# Substitutions in a minibinder against an AIG2-like domain protein

The target is the gamma-glutamylcyclotransferase AIG2-like domain-containing protein of Firmicutes bacterium HGW-Firmicutes-9.

Target sequence: MNNRYYAAYGAGLNRAEMAKRCPTAKPIGASILRNYRLIFRGSHAAAVANIEPAKGCSVPILIWEITPADEMSLNLYEGFPHLFEKQQLRVRLDGKLVNCMTYVMLGDRPLGKPSAFYYSAVLEGYKAAGFDAEILRNAVQNESDEAPDS

Starting binder: MVKTLSKEELFKMIDSFEIFEKFRQELFKYVDSADEEDLQYVSVGVKILNQMGGKPTKPLESEDENGKAYLFGLSVEDFIDTAKTSLKEFQ

Predicted structure:
């Protein structure tokens, strides 16, 4: 079988959204991505979630088992390969290392604020998974002077 | 192989979607001029959008200063290219 693991850190945390987007996807479990930070960037629409290397930071993730059809749907939703690229991650799940695919934004798009609708969808996923919502709030609240006003 | 929809089937499906009107019109134009290979890629993209209910739950719809329309942050051309790239990954 050509199924694979997909690591979600944004809208893919929302089970209702995933059920629509990837009807054959199965949630496998939650993990944490060490030495990355959650951040919001965008230039053509409201900013969306991305992850970037950041020593000492962490991003909670939900791991899904997805089918090839699910991956095609994710490719379209994420704008692969034009807006996001695919990266392989090794993450610890239930005491063993697993390889996961995830999407990471291409280029140096500006920092920005997500739409209220998109942010609420991600927050719902955080709450359902029991993730620390402060991580999500901090990602919107940039430490850089370059962040646009909301 | 993914089943290719006819132009007539594609027009009907695209007409039913709850998407930004300017993007719909650009997509119609693309379908109208498409050859058989391009119809295959359009069919993949349209079927995926239909699976989502014909209405993106978080549309990243926008229009640039030149009036070009975007869905999920993609132009029509890039939307079709995403479908093409996806088919290549799973052949």
């Amino acid at each position: 079988m050509n199924n694979r693991y997909y690591a979600a850190y944004g809208a893919g945390l929302n089970r209702a959204e995933m059920a629509k987007r990837c009807p054959t996807a199965k949630p496998i479990g939650a993990s944490i991505l060490r030495n990355y930070r959650l951040i919001f960037r965008g230039s053509h629409a409201a900013a969306v979630a991305n992850i970037e290397p950041a020593k000492g930071c962490s991003v909670p993730i939900l791991i899904w088992e997805i089918t090839p059809a699910d991956e095609m749907s994710l490719n379209l939703y994420e704008g692969f390969p034009h807006l996001f690229e695919k990266q392989q991650l090794r993450v610890r799940l239930d005491g063993k290392l697993v390889n996961c695919m995830t999407y990471v934004m291409l280029g140096d798009r500006p920092l920005g604020k997500p739409s209220a609708f998109y942010y609420s969808a991600v927050l719902e996923g955080y709450k359902a998974a029991g993730f620390d919502a402060e991580i999500l709030r901090n990602a919107v609240q940039n430490e850089s002077d370059e962040a646009p006003d909301s | 192989m993914v089943k290719t929809l006819s132009k007539e089937e594609l027009f009907k499906m695209i007409d039913s979607f709850e998407i930004f009107e300017k993007f719909r019109q650009e997509l119609f134009k693309y379908v109208d001029s498409a050859d058989e290979e391009d119809l295959q890629y359009v069919s993949v993209g349209v079927k995926i959008l239909n699976q989502m209910g014909g209405k993106p739950t978080k549309p990243l719809e926008s229009e640039d200063e030149n009036g070009k329309a975007y869905l999920f942050g993609l132009s029509v051309e890039d939307f079709i290219d995403t479908a093409k790239t996806s088919l290549k990954e799973f052949q």

All structures and binding changes described here are computed predictions, not experimental observations.

## 1. D78→E

Binder D78, in helix 4, rests against target H82. After D78→E, the binder is expected to bind as before. The longer acid keeps this contact, and binder Y70 reaches target H44 without evident benefit. The starting binder remains the working design.

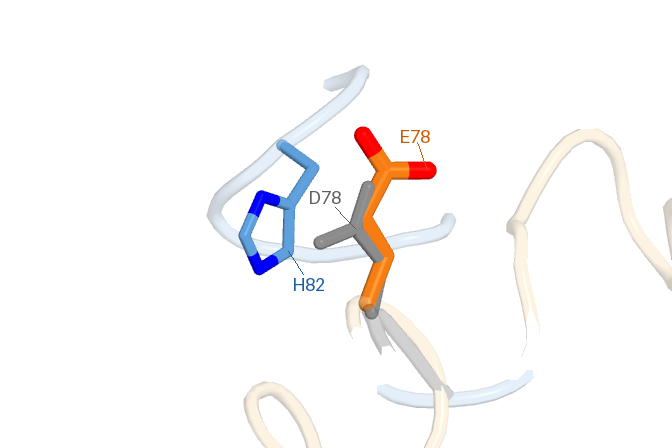
D78→E beside target H82, with the old side chain gray, the new one orange and target residues blue. Each close-up shows one of several predicted models, with close polar atoms joined by dashes; the discussion ignores those that don't recur across predictions.

## 2. Q51→L

Binder Q51, in helix 3, touches target P23 and hydrogen-bonds to target S73 and the R21 backbone. Q51→L is predicted to impair binding. Leucine retains only the P23 contact, and its side chain's inability to form hydrogen bonds likely explains the setback. Glutamine stays.

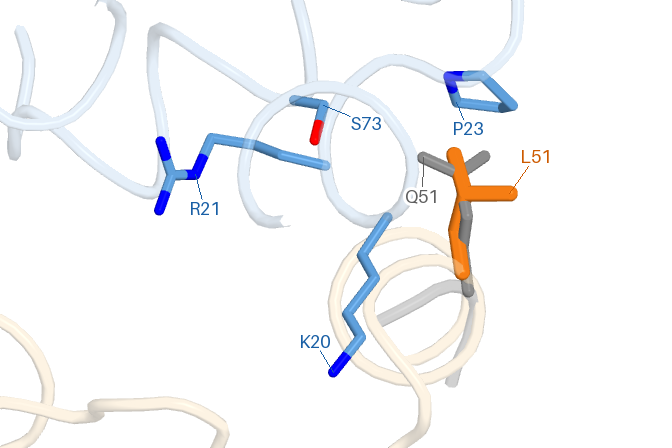
Q51→L with target K20, R21, P23 and S73.

## 3. D78→E and F90→L

In binder helix 4, D78 contacts target H82, while F90 lies against target P68, E71 and M72. This candidate is predicted to associate more readily and becomes the working design. Binder E78 keeps H82, and L90 keeps E71 and M72, although binder E89 loses its hydrogen bond to target N75. Since D78→E alone is neutral, the gain points to leucine, which may fit the target helix better than a rigid ring.

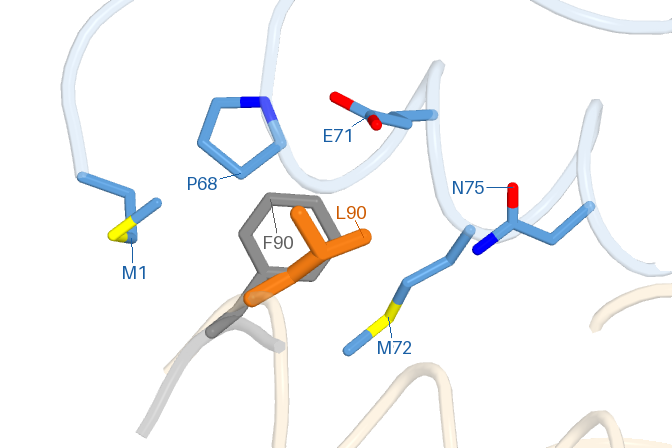
F90→L with target M1, P68, E71, M72 and N75.

## 4. F72→S

Binder loop residue F72 lies against target L76 and Y77. With F72→S, predicted affinity rises sharply, and the substitution is carried forward. Serine only grazes target L83, but nearby contacts rearrange: binder T57 meets target Y77, and binder K58 trades target V48 and a backbone hydrogen bond to Y77 for target E78 and F84. Removing the ring may let the loop settle more favorably.

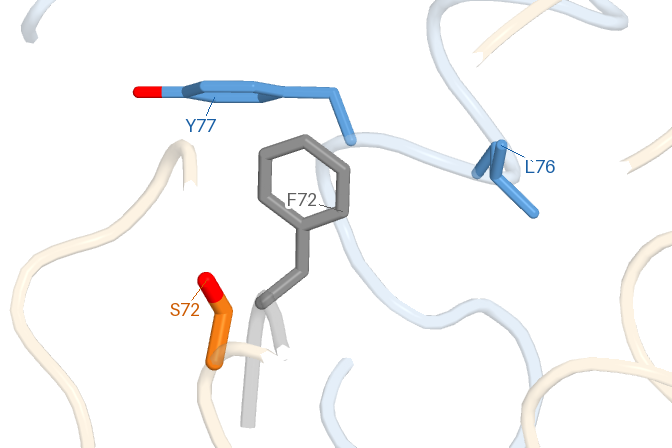
F72→S with target L76 and Y77.

## 5. S72→L

Binder S72 makes only a glancing contact with target L83. After S72→L, the binder is predicted to bind more loosely, so serine stays. Leucine reaches target L76 and Y77, as phenylalanine did, and the new contacts of binder T57 and K58 disappear. Hydrophobic bulk here seems to obstruct the better loop arrangement.

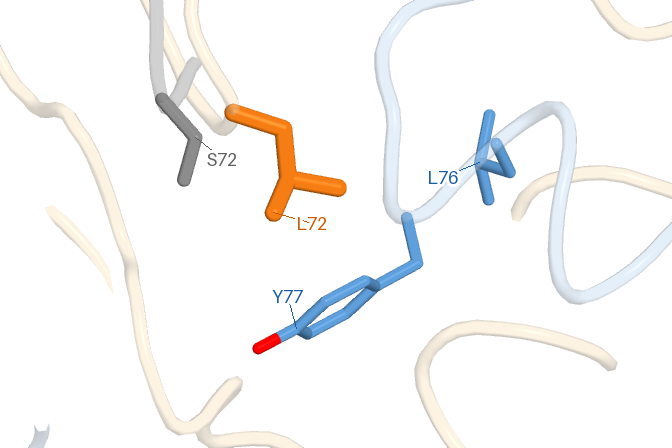
S72→L with target L76 and Y77.

## 6. E89→P

Binder E89, late in helix 4, brushes target M1 and F80. E89→P is expected to impair binding severely and is dropped. Proline makes no stable contact, and binder L90 loses target E71. Lacking a backbone amide hydrogen, proline may distort the end of the helix.

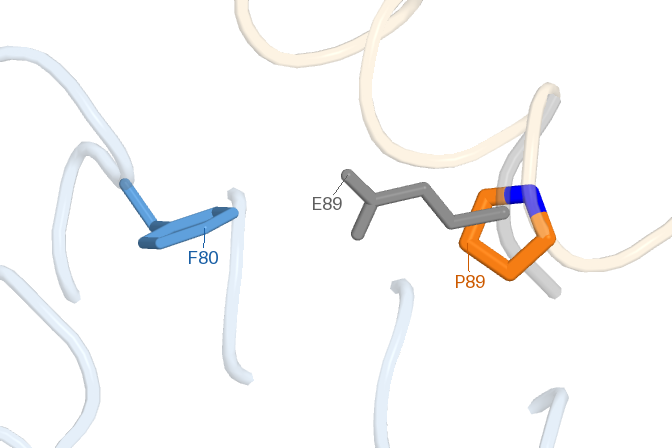
E89→P beside target F80.

## 7. P59→G and L74→M

In the binder's loop, P59 contacts target V48 and Y118, and L74 contacts target G79 and L83. This candidate is predicted to associate less readily and is set aside. Methionine preserves leucine's partners, glycine only skims target F117, and binder E61 loses its salt bridge to target R109. Lost proline packing and rigidity could be responsible, but neither substitution is tested alone.

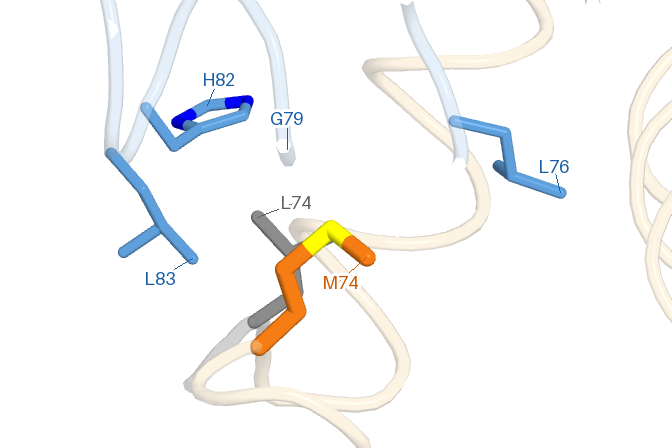
L74→M with target L76, G79, H82 and L83.

## 8. F79→V and L90→M

In binder helix 4, F79 touches target L76, and L90 touches target E71 and M72. For the double variant, predicted affinity falls, leaving the working design unchanged. Both positions keep their partners, and methionine adds target P68, while binder K58 loses target F84. These contacts neither explain the decline clearly nor single out a substitution.

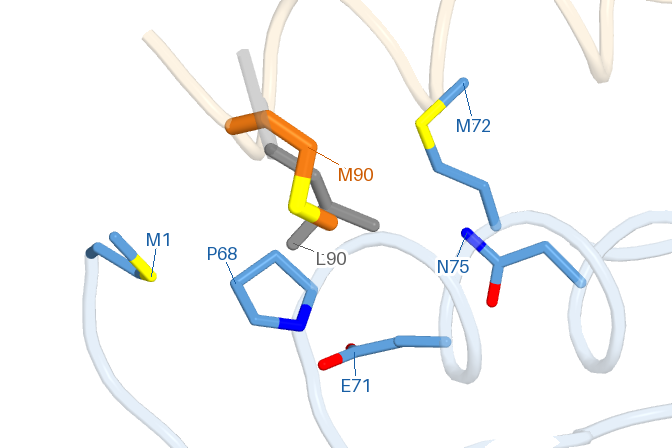
L90→M with target M1, P68, E71, M72 and N75.

## 9. G53→Y and P59→I

Binder loop residue G53 grazes target K20, while binder P59 sits against target V48 and Y118. After G53→Y and P59→I, the binder is expected to bind far more loosely, and neither is kept. The complex cannot be modelled reliably, so the new contacts are unknown. Replacing glycine or proline could disturb the loop's shape.

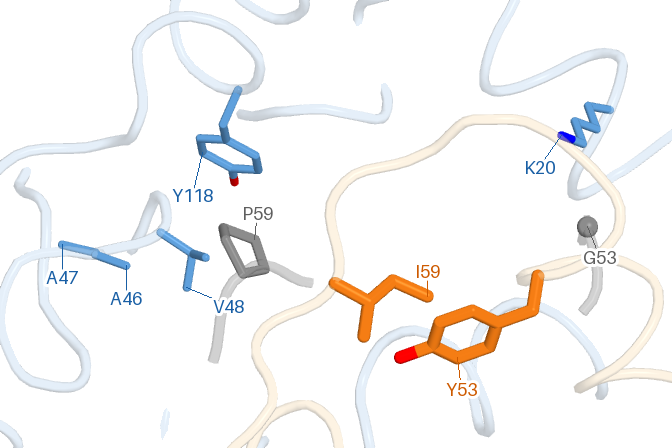
G53→Y and P59→I, overlaid on the earlier design's pose, with target K20, A46, A47, V48 and Y118.

## 10. E78→D and E89→Y

Binder E78 rests on target H82, and binder E89 lightly contacts target M1 and F80. Together, the substitutions are predicted to impair binding greatly and are discarded. Aspartate keeps H82, while tyrosine merely brushes M1. The ring finds no substantial packing partner, but so small a change in contacts does not explain the loss.

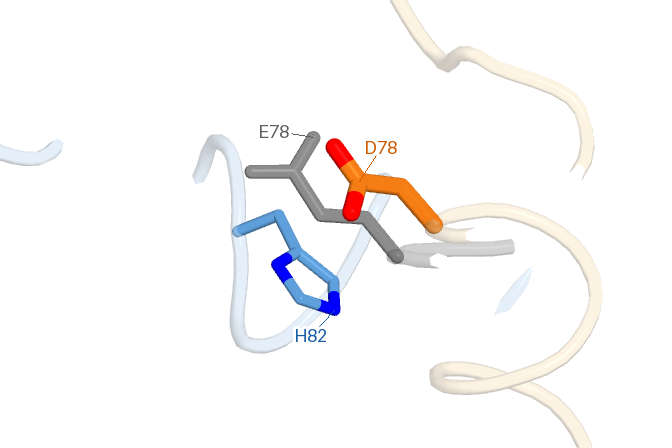
E78→D beside target H82.

## 11. L60→M

Binder loop residue L60 contacts target V48. The L60→M candidate is predicted to associate about as readily as the working design, which stands. Methionine keeps V48 and extends to target L83 and R109. Its greater flexibility may offset the added packing.

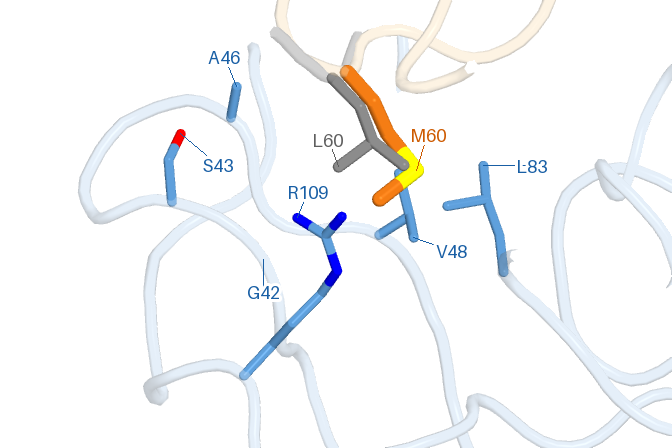
L60→M with target G42, S43, A46, V48, L83 and R109.

## 12. E78→D

Binder E78, which lies against target H82, now changes alone. Predicted affinity stays level, and glutamate is retained. Aspartate keeps the contact and adds a hydrogen bond to H82. Either acid appears suitable, which implicates E89→Y, alone or in combination, in the decline of candidate 10.

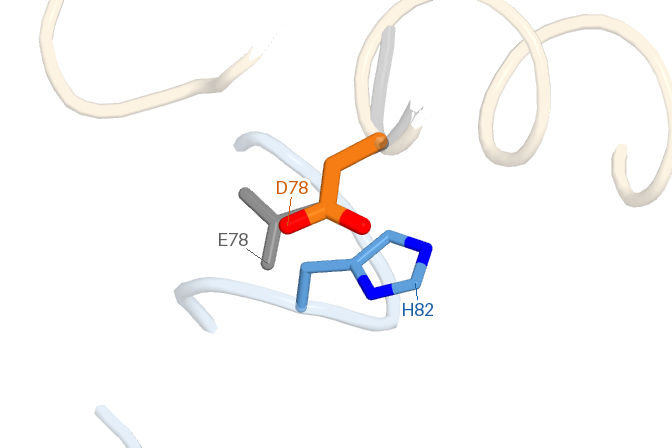
The single substitution E78→D beside target H82.

## 13. E89→L

Binder E89 sits at the fringe of target M1 and F80. After E89→L, the binder is predicted to bind as before, so glutamate stays. Leucine reaches target E71 and M72, while binder L90 loses E71, perhaps just redistributing the packing. Unlike proline and tyrosine, both leucine and glutamate strongly favor helices, which may explain their equivalence.

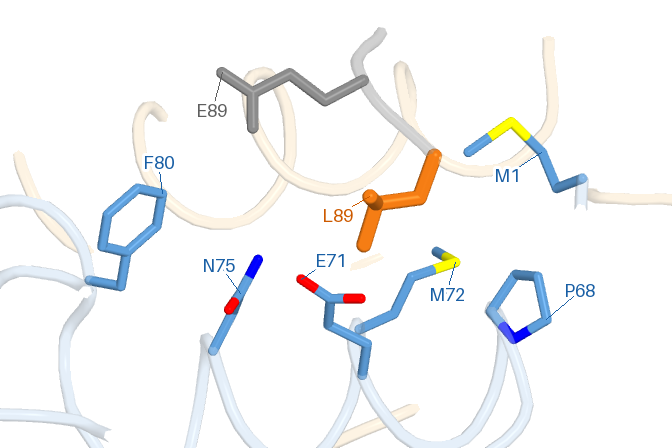
E89→L with target M1, P68, E71, M72, N75 and F80.

## 14. E61→D and D81→S

Binder loop residue E61 forms a salt bridge with target R109, and binder D81, in helix 4, touches and hydrogen-bonds to target H82. The pair of substitutions is expected to impair binding and is not adopted. Serine preserves both H82 interactions, whereas the shorter D61 exchanges the salt bridge for a hydrogen bond to target S43. Losing either the bridge or the charge beside H82 could account for this.

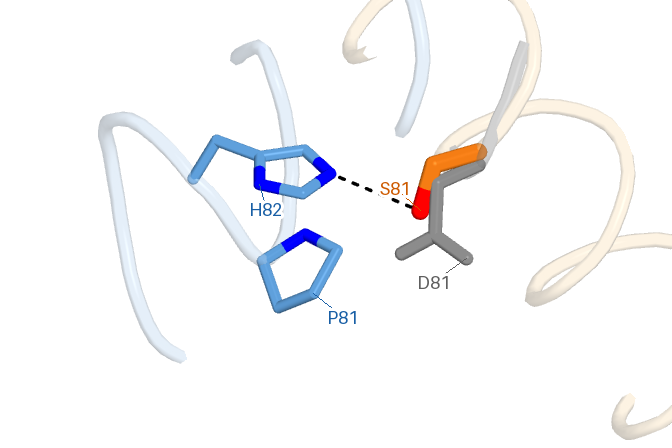
D81→S with target P81 and H82.

## 15. L60→F and E78→L

Binder L60 contacts target V48, and binder E78 contacts target H82. This candidate is predicted to associate much less readily and is dropped. Leucine keeps H82, but phenylalanine moves to target A46. Binder K58, P59 and E61 lose target E78, V48 and R109, respectively. The ring may displace the loop, although removing the acid could also contribute.

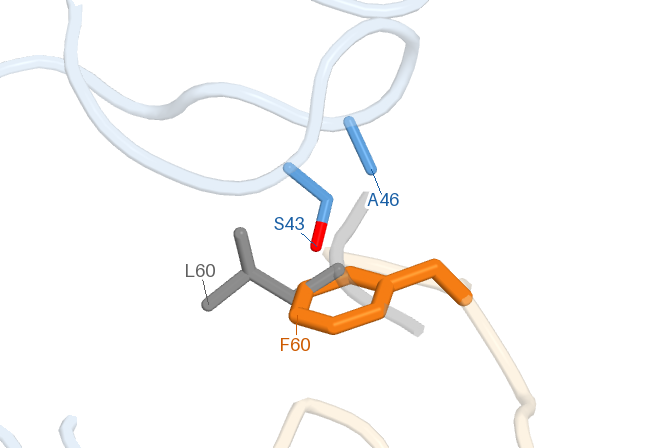
L60→F with target S43 and A46, the old binder overlaid on the new pose.

## 16. E78→H and T82→S

In binder helix 4, E78 touches target H82, while T82 nestles against target N75, L76 and F80 and hydrogen-bonds to the F80 backbone. For this variant, predicted affinity falls steeply, and the working design stands. Histidine still meets H82. Serine hydrogen-bonds to the N75 and F80 backbones but loses threonine's packing. The missing methyl group, the missing acid or both may be responsible.

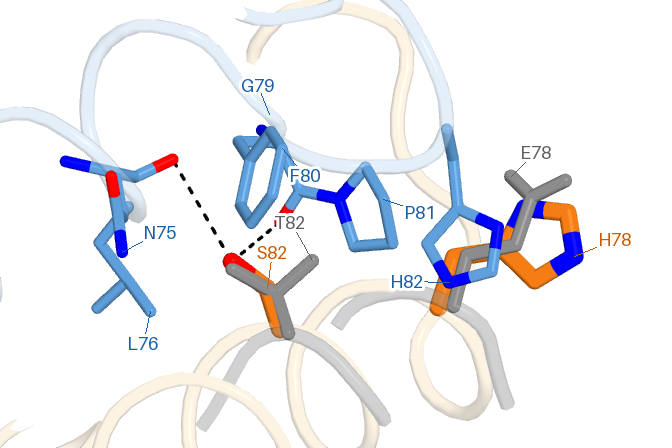
E78→H and T82→S with target N75, L76, G79, F80, P81 and H82.

## Final design and target preferences

The best design is candidate 4, which carries F72→S, D78→E and F90→L and is predicted to bind far better than the starting binder.

Final binder: MVKTLSKEELFKMIDSFEIFEKFRQELFKYVDSADEEDLQYVSVGVKILNQMGGKPTKPLESEDENGKAYLSGLSVEEFIDTAKTSLKELQ

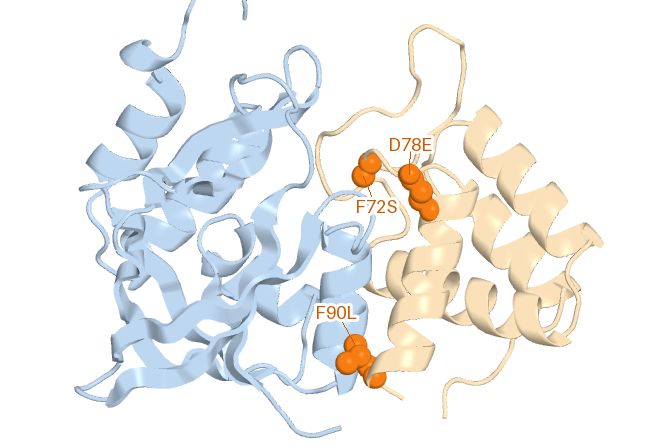
The final complex, with the target pale blue, the binder pale orange and side chains that differ from the start as orange spheres.

The predictions favor hydrophobic coverage of target M72, L76 and Y77, supplied by binder I48, M52, F79 and L90; I48 and M52 are never varied. Polar anchors accompany this patch: binder Q51 bonds to target R21 and S73, and binder S86, also unvaried, to target N75. In the loop, the models favor a small residue such as serine at binder position 72, which appears to help binder K58 form a salt bridge with target E78, and leucine or methionine at position 60 against target V48.

Evidence from paired substitutions, which is less certain, supports keeping binder G53 and P59 for loop shape, E61 for target R109, acids at positions 78 and 81 beside target H82, and T82 for combined packing and hydrogen bonding. The predictions argue against leucine at binder position 51, hydrophobic bulk at 72, proline or tyrosine at 89 and, more tentatively, an aromatic ring at 60.